A methionine on one of the target's helices lies at the centre of this site, beside two cysteines and a phenylalanine that extend a largely nonpolar surface. The target is an ArnR1-like winged helix-turn-helix domain-containing protein from Nitrososphaerota, possibly a single domain of it, and the binder is a helical minibinder of 66 residues.

Target sequence: MSSYYEPRTERHRSKVDIVYDILASAMGGGAKKTHILYKANISSTQVESYFSALLAHNLLEKAQDFEGNNVYRTTGKGMQFIECCEQMRSLIGLVMNNRRIDPISDFYAFDRR

Starting binder: MTKAEKQLVQRVLAPITLRELHEEIGGDEAGAEEIAKMAEVNRVVFNNMSGAQQKRVMAELEKELQ

Structure prediction before any mutation:
Amino acid sequence: MSSYYEPRTERHRSKVDIVYDILASAMGGGAKKTHILYKANISSTQVESYFSALLAHNLLEKAQDFEGNNVYRTTGKGMQFIECCEQMRSLIGLVMNNRRIDPISDFYAFDRR
Amino acid sequence: MTKAEKQLVQRVLAPITLRELHEEIGGDEAGAEEIAKMAEVNRVVFNNMSGAQQKRVMAELEKELQ
């Protein structure tokens, strides 16, 4: 049996990575649940617990698109989580790979992007 | 409060909420480590603020958490 049975990212994503992928998939005007499931590569059995938790914490909301279709949309609070994840990954990666970069300066510069 | 102070308040609140959500969806060690790293970055930023800035940030955090 081949040892390459474990896909690199999809089987070993943290649950935080999955939350991030769901929220990223629903940015802007939002997306239908089935589209989010496909883009975030999550199973139908996982989706109910994640969506329930995201809605309860107001990271995701039910909405309608311009055509009146029911969609799920990342809230402003959800956008803050996306940005926090991205900043953490950028700063931690820079520190671990290059100890000369000052993550504090990058953090303060974020507001000026 | 400055924009930087307001941003730090929001960034400190994020891992608190995420930890609760993470437990609700079953939790995992890799996710817990990521949440801890987010909190550590926030602590470094806080520690580099002036005493006056730190007092303002802590007061706002206490208000948001209580």
């Amino acid at each position: 049996m081949s040892s390459y049975y474990e896909p690199r990212t999809e089987r070993h994503r943290s649950k935080v990575d999955i939350v991030y992928d769901i929220l990223a998939s629903a940015m802007g005007g939002g997306a239908k649940k089935t589209h989010i499931l496909y883009k975030a590569n999550i199973s139908s059995t996982q989706v109910e617990s994640y969506f329930s938790a995201l809605l309860a914490h107001n990271l995701l909301e039910k909405a309608q698109d311009f055509e009146g279709n029911n969609v799920y949309r990342t809230t402003g609070k959800g956008m803050q989580f996306i940005e926090c994840c991205e900043q953490m990954r950028s700063l931690i990666g820079l520190v671990m790979n290059n100890r000369r970069i000052d993550p504090i300066s990058d953090f303060y510069a974020f507001d000026r992007r | 409060m400055t924009k930087a102070e307001k941003q730090l308040v929001q960034r400190v609140l994020a891992p608190i909420t995420l930890r609760e959500l993470h437990e609700e969806i079953g939790g995992d060690e890799a996710g817990a480590e990521e949440i801890a790293k987010m909190a550590e970055v926030n602590r470094v930023v806080f520690n580099n603020m002036s005493g006056a800035q730190q007092k303002r940030v802590m007061a706002e955090l206490e208000k948001e958490l209580q």

All structures and outcomes here are computed by structure prediction, and none is measured in an assay. Every change is made in the binder, and each variant is built on and compared with the running best, initially the starting design.

The first variant combines L8K in helix 1 with V44R in helix 2. Neither Leu8 nor Val44 makes a steady contact with the target. This variant is predicted to be a much weaker binder than the running best, and it is set aside. The model cannot place it reliably on the target. The original contacts do not explain this, although two new positive charges at formerly nonpolar positions could disturb the binder's own packing.

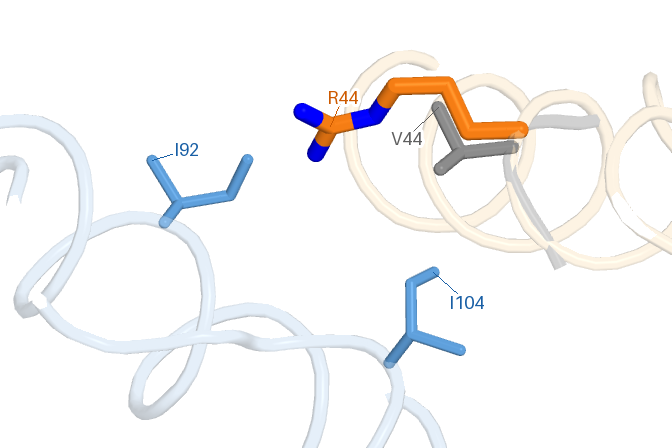
V44R is shown with target Ile92 and Ile104, with the old side chain in gray, the new one in orange and target residues in blue. Dashes in these pictures mark polar contacts in a single prediction; the text goes by what most predictions agree on, which may be fewer bonds.

D28S and E34D come next. Binder Asp28, in the loop after helix 1, rests against target Lys15 and hydrogen-bonds to its backbone. Binder Glu34 hydrogen-bonds to target Ser14, touches Val16 and Met88, and lies near the like charge of Asp17. The pair is likely to be strongly detrimental to binding and is not kept. No dependable binding mode emerges. Both replacements are smaller and may fall short of their partners, but their effects cannot be separated.

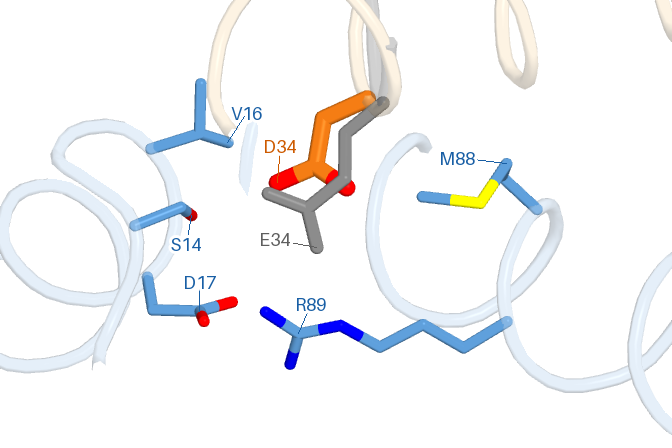
E34D is shown with target Ser14, Val16, Asp17 and Met88.

E34D is also tested with I25P. Binder Ile25, at the end of helix 1, lies against target Lys15 and Tyr50, and its backbone hydrogen-bonds to Lys15. These changes are expected to lower affinity sharply, so the running best stands. The position of the binder becomes uncertain. Proline lacks an amide hydrogen and could distort the end of the helix, although E34D may contribute as well.

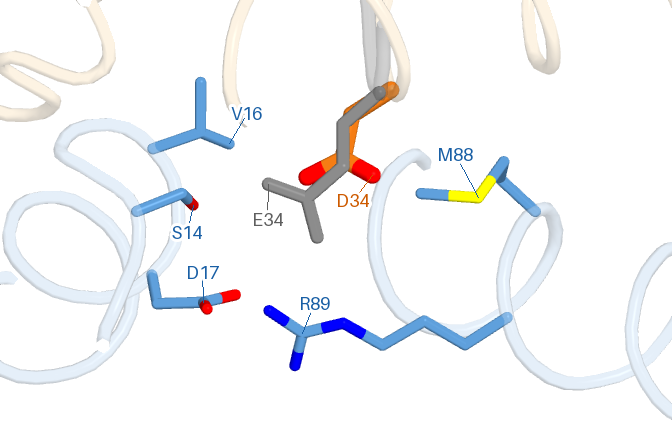
E34D is shown among target Ser14, Val16, Asp17, Met88 and Arg89.

The next variant pairs L21M with I25V. Binder Leu21 sits against target Ala53, Leu54 and His57, one helical turn from Ile25 and its contacts with Lys15 and Tyr50. The modelled hold on the target is much looser, and the variant is dropped. Met21 touches target Leu54, His57 and Leu59, while Val25 keeps the partners of Ile25. The binder shifts, however, separating its Arg11 from target Cys84 and its Thr17 from target Phe81. The altered side-chain shapes may seat helix 1 less well along its length.

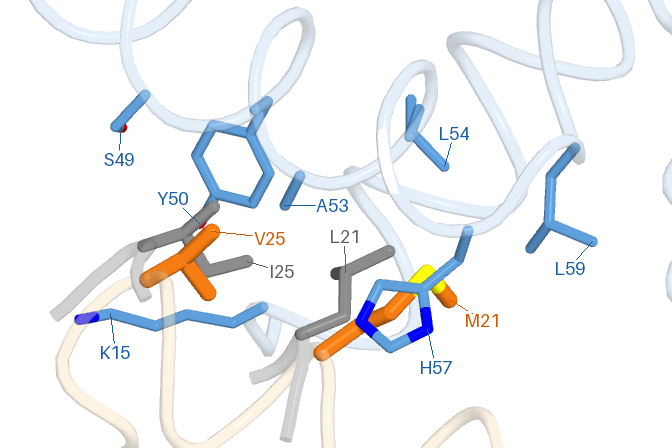
L21M and I25V are shown with target Lys15, Tyr50, Ala53, Leu54, His57 and Leu59.

L18Q and E24D both fall in helix 1. Binder Leu18 contacts target Val16 and Phe81, and binder Glu24 lies against target His57 and hydrogen-bonds to it. The combination is a large predicted loss for binding and is discarded. It yields no trustworthy complex. A polar amide between two nonpolar target residues is a plausible cause, though the shorter acid at position 24 is not tested separately.

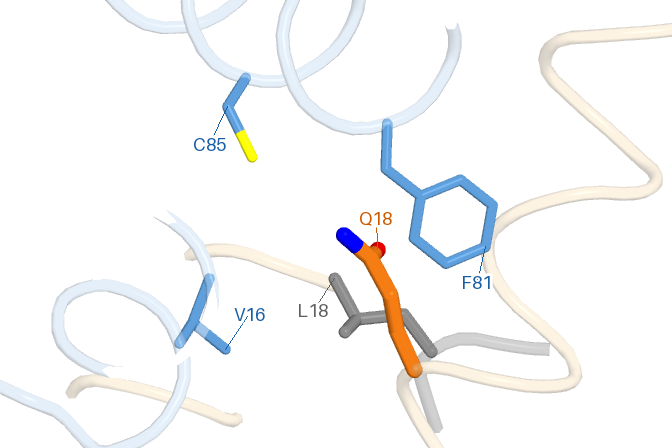
L18Q is shown with target Val16, Phe81 and Cys85.

L8P is combined with E34M. Binder Leu8 has no consistent target partner, whereas Glu34 reaches target Ser14, Val16 and Met88. Compared with the running best, these changes produce far looser binding in the model, and neither is retained. The prediction does not settle on a reliable arrangement. Proline within helix 1 probably disrupts the backbone, which could mask any effect of removing the charge near target Asp17.

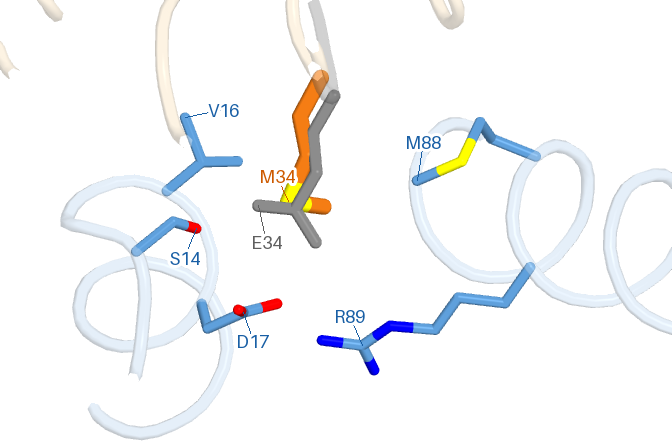
E34M is shown with target Ser14, Val16, Asp17 and Met88.

Q10E and R11W alter adjacent positions in helix 1. Binder Gln10 only grazes target Gln80, while Arg11 lies against target Cys84 and hydrogen-bonds to Gln87. The variant is predicted to be a stronger binder and becomes the running best. Trp11 keeps both partners and adds target Met88, while Glu10 just brushes Cys84. Elsewhere, binder Gln7, Pro15 and Glu20 gain contacts with target Gln87, Met88 and His57, respectively. Binder Ala30 and Glu34 loosen from target Ser14, and Ile35 from target Val16. The broad indole ring plausibly suits the sulfur-containing side chains, but the gain belongs to the pair.

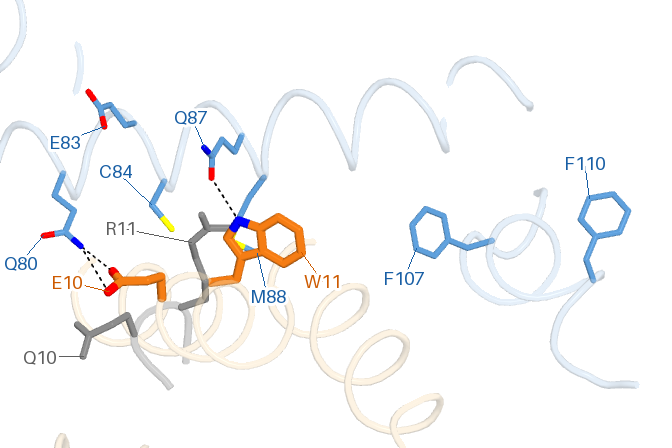
R11W and Q10E are shown with target Gln80, Cys84, Gln87 and Met88.

On this background, E10S is paired with E24R. Binder Glu10 has only a marginal contact with target Cys84, and Glu24 hydrogen-bonds to target His57. The changes are likely to be about neutral for binding, and the running best is unchanged. Ser10 remains marginal, and Arg24 gives up the hydrogen bond to lie against target Ala53. Neither acid appears essential, unless the two effects offset each other.

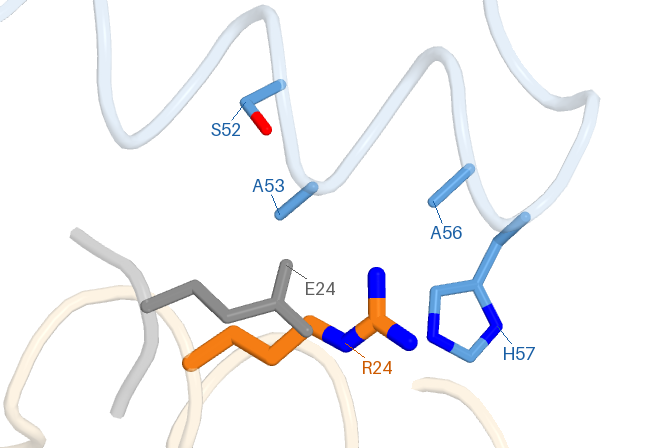
E24R is shown with target Ser52, Ala53, Ala56 and His57.

L21K and A30L follow. Binder Leu21 now contacts target Ala53, Leu54, His57 and Phe81, while binder Ala30 only skims target Ser14. The pair is expected to reduce affinity greatly and is not carried forward. The binder has no well-defined placement. Burying a lysine in this mostly nonpolar patch is probably costly, although the added bulk at position 30 may also matter.

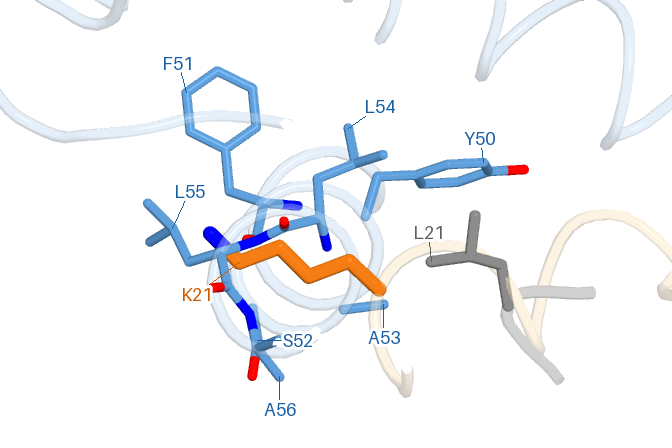
L21K is shown with target Tyr50, Ala53 and Leu54.

Another variant joins I25Q to N48L. Binder Ile25 contacts target Lys15 and Tyr50, and binder Asn48, in helix 2, touches target Ile104. The computed hold on the target is far looser, and both changes are dropped. No credible docking is obtained. Glutamine may be too polar for the tyrosine ring and the aliphatic stem of the lysine, but a contribution from Leu48 cannot be excluded.

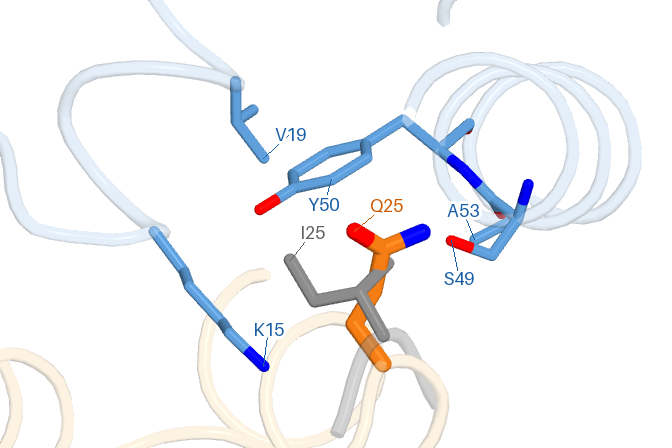
I25Q is shown with target Lys15, Val19 and Tyr50.

G26Q and G31M replace two binder glycines. Gly26, in the loop, makes slight contact with target Lys15, and Gly31, in helix 2, with target Ser14 and Val16. Together they are a predicted loss for binding, and the glycines stay. Gln26 forms a backbone hydrogen bond to target Lys15, and Met31 lies against Lys15 and Val16. However, binder Ile25 loses both its packing and its hydrogen bond with Lys15, and binder Pro15 leaves target Met88. The new side chains seem to displace existing contacts in a tight space.

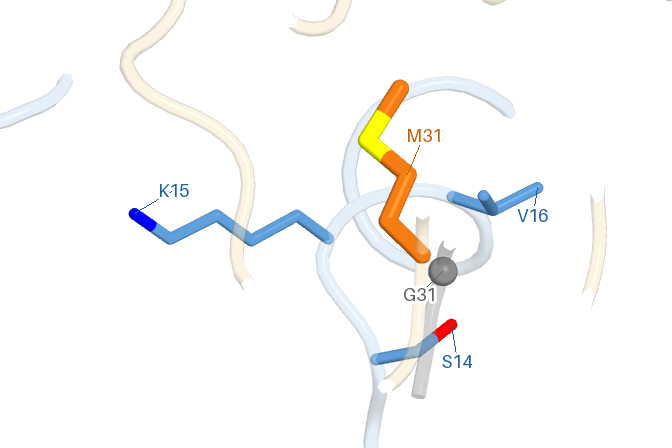
G31M is shown with target Ser14, Lys15 and Val16.

M38K is tested alone. Binder Met38, in helix 2, nestles against target Cys85, Met88 and Ile92. The change produces much looser predicted binding and is not adopted. The model finds no convincing complex. Lysine resembles methionine in length and flexibility, so the likely cause is its charge, which has no partner among these nonpolar residues.

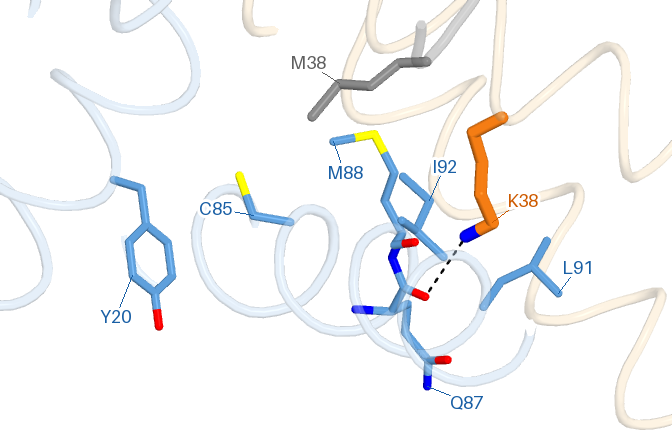
M38K is shown with target Cys85, Met88, Leu91 and Ile92.

E24L and D28F replace two acids with hydrophobic residues. Binder Glu24 hydrogen-bonds to target His57, and binder Asp28 touches target Ser14 and Lys15 and bonds to the Lys15 backbone. This variant is computed to be a far weaker binder, leaving the running best in place. Its orientation on the target is unresolved. Because the His57 bond appeared dispensable with E24R, suspicion falls more on Phe28, whose ring cannot replace the aspartate's hydrogen bond.

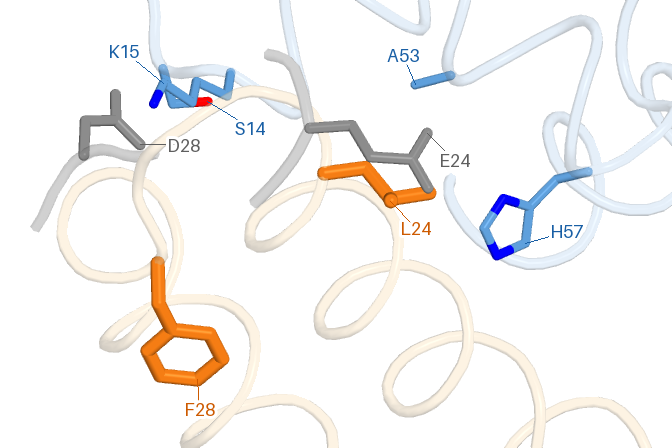
E24L and D28F are shown with target Ser14, Lys15, Ala53 and His57.

L21I and V45I are both conservative changes. Binder Leu21 contacts target Ala53, Leu54, His57 and Phe81, and binder Val45, in helix 2, is in faint contact with target Tyr108. The pair is likely to be beneficial for binding, and it becomes the running best. Ile21 lies against target Leu54, His57 and Leu59, while Ile45 only brushes Ile104 and Tyr108. Binder Val41 gains target Met88, whereas binder Ala14 loses target Cys84 and Pro15 loses Met88. Met21 had the same partners as Ile21 in a much poorer variant, so the contacts alone do not explain the gain. Side-chain shape or the accompanying change may account for the difference.

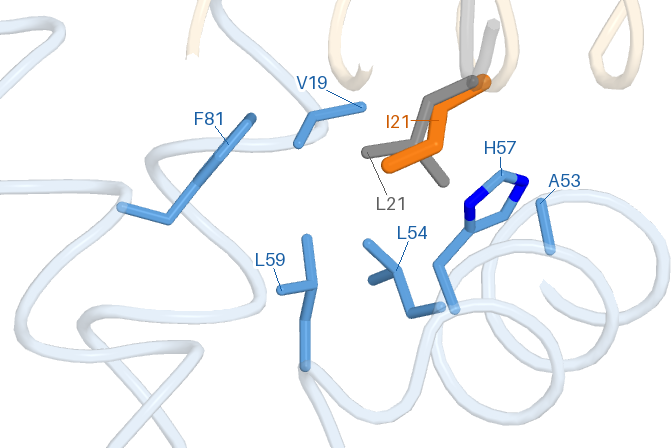
L21I is shown with target Ala53, Leu54, His57, Leu59 and Phe81.

G31N and N42R both lie in helix 2. Binder Gly31 sits at the edge of contact with target Ser14 and Val16, and binder Asn42 rests on target Met88. The changes are expected to lower affinity substantially and are not kept. The complex can no longer be modelled with confidence. Asparagine may crowd the space at position 31, or arginine may bring an unpaired charge to the nonpolar surface around Met88.

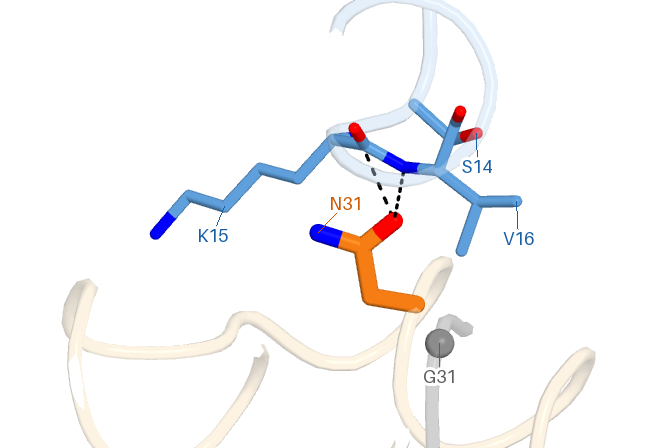
G31N is shown with target Ser14, Lys15 and Val16.

P15V is made on its own. Binder Pro15 lies within helix 1 and has no stable target contact in the running best. The modelled hold on the target is tighter, and the change is kept. Val15 packs against target Met88 and the binder shifts. Its Glu10 now hydrogen-bonds to target Gln80, and its Trp11 gains packing with Cys84 and Gln87. Binder Ile21 parts from target Leu54 and Leu59, and Asp28 from target Ser14. Valine restores a backbone amide hydrogen, so a more regular helix and the new nonpolar contact probably both contribute.

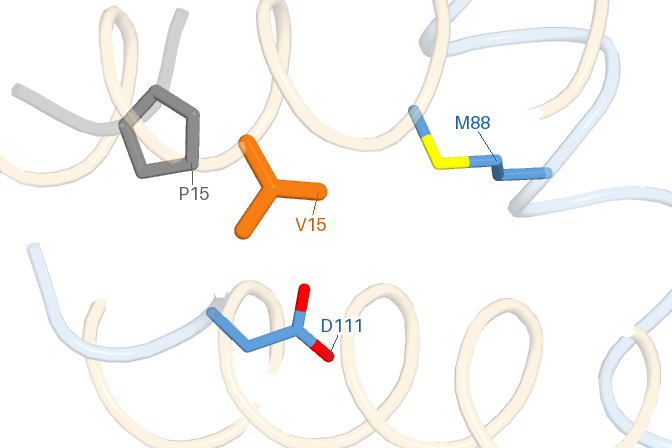
P15V is shown with target Met88 and Asp111.

The best design overall carries Q10E, R11W, P15V, L21I and V45I. It is predicted to bind far better than the starting design, and its interface is modelled with confidence.

Final binder: MTKAEKQLVEWVLAVITLREIHEEIGGDEAGAEEIAKMAEVNRVIFNNMSGAQQKRVMAELEKELQ

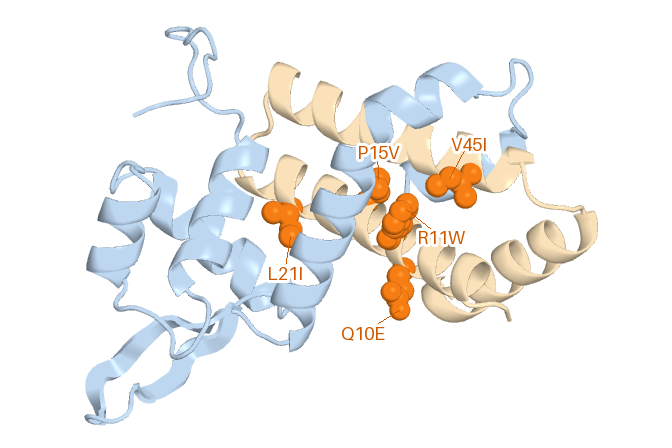
The whole final complex is shown with the target in pale blue, the binder in pale orange and the side chains that differ from the start as orange spheres.

The predictions favor a binder that covers target Met88 and its neighbours with uncharged, hydrophobic side chains: tryptophan at position 11, valine at 15 and methionine at 38. Only the last two choices are supported by single changes. Paired variants suggest keeping leucine at 18 against target Val16 and Phe81, a branched aliphatic residue at 21 beside His57, and isoleucine at 25 against Lys15 and Tyr50. Around target Ser14 and Lys15, they favor retaining binder Asp28, Glu34 and the glycines at 26 and 31, while positions 10 and 24 appear more tolerant.

In the final model, binder Val41, Phe46, Met58, Leu61 and Leu65 extend the nonpolar contact across target Leu91, Ile92, Val95, Ile104, Phe107 and Phe110. Binder Glu40 and Arg43 form salt bridges with target Arg99 and Asp111, respectively, although none of these binder positions is tested. The predictions argue against charged or polar groups in the nonpolar contacts, proline within helix 1, and added bulk in and just after the loop that meets target Lys15.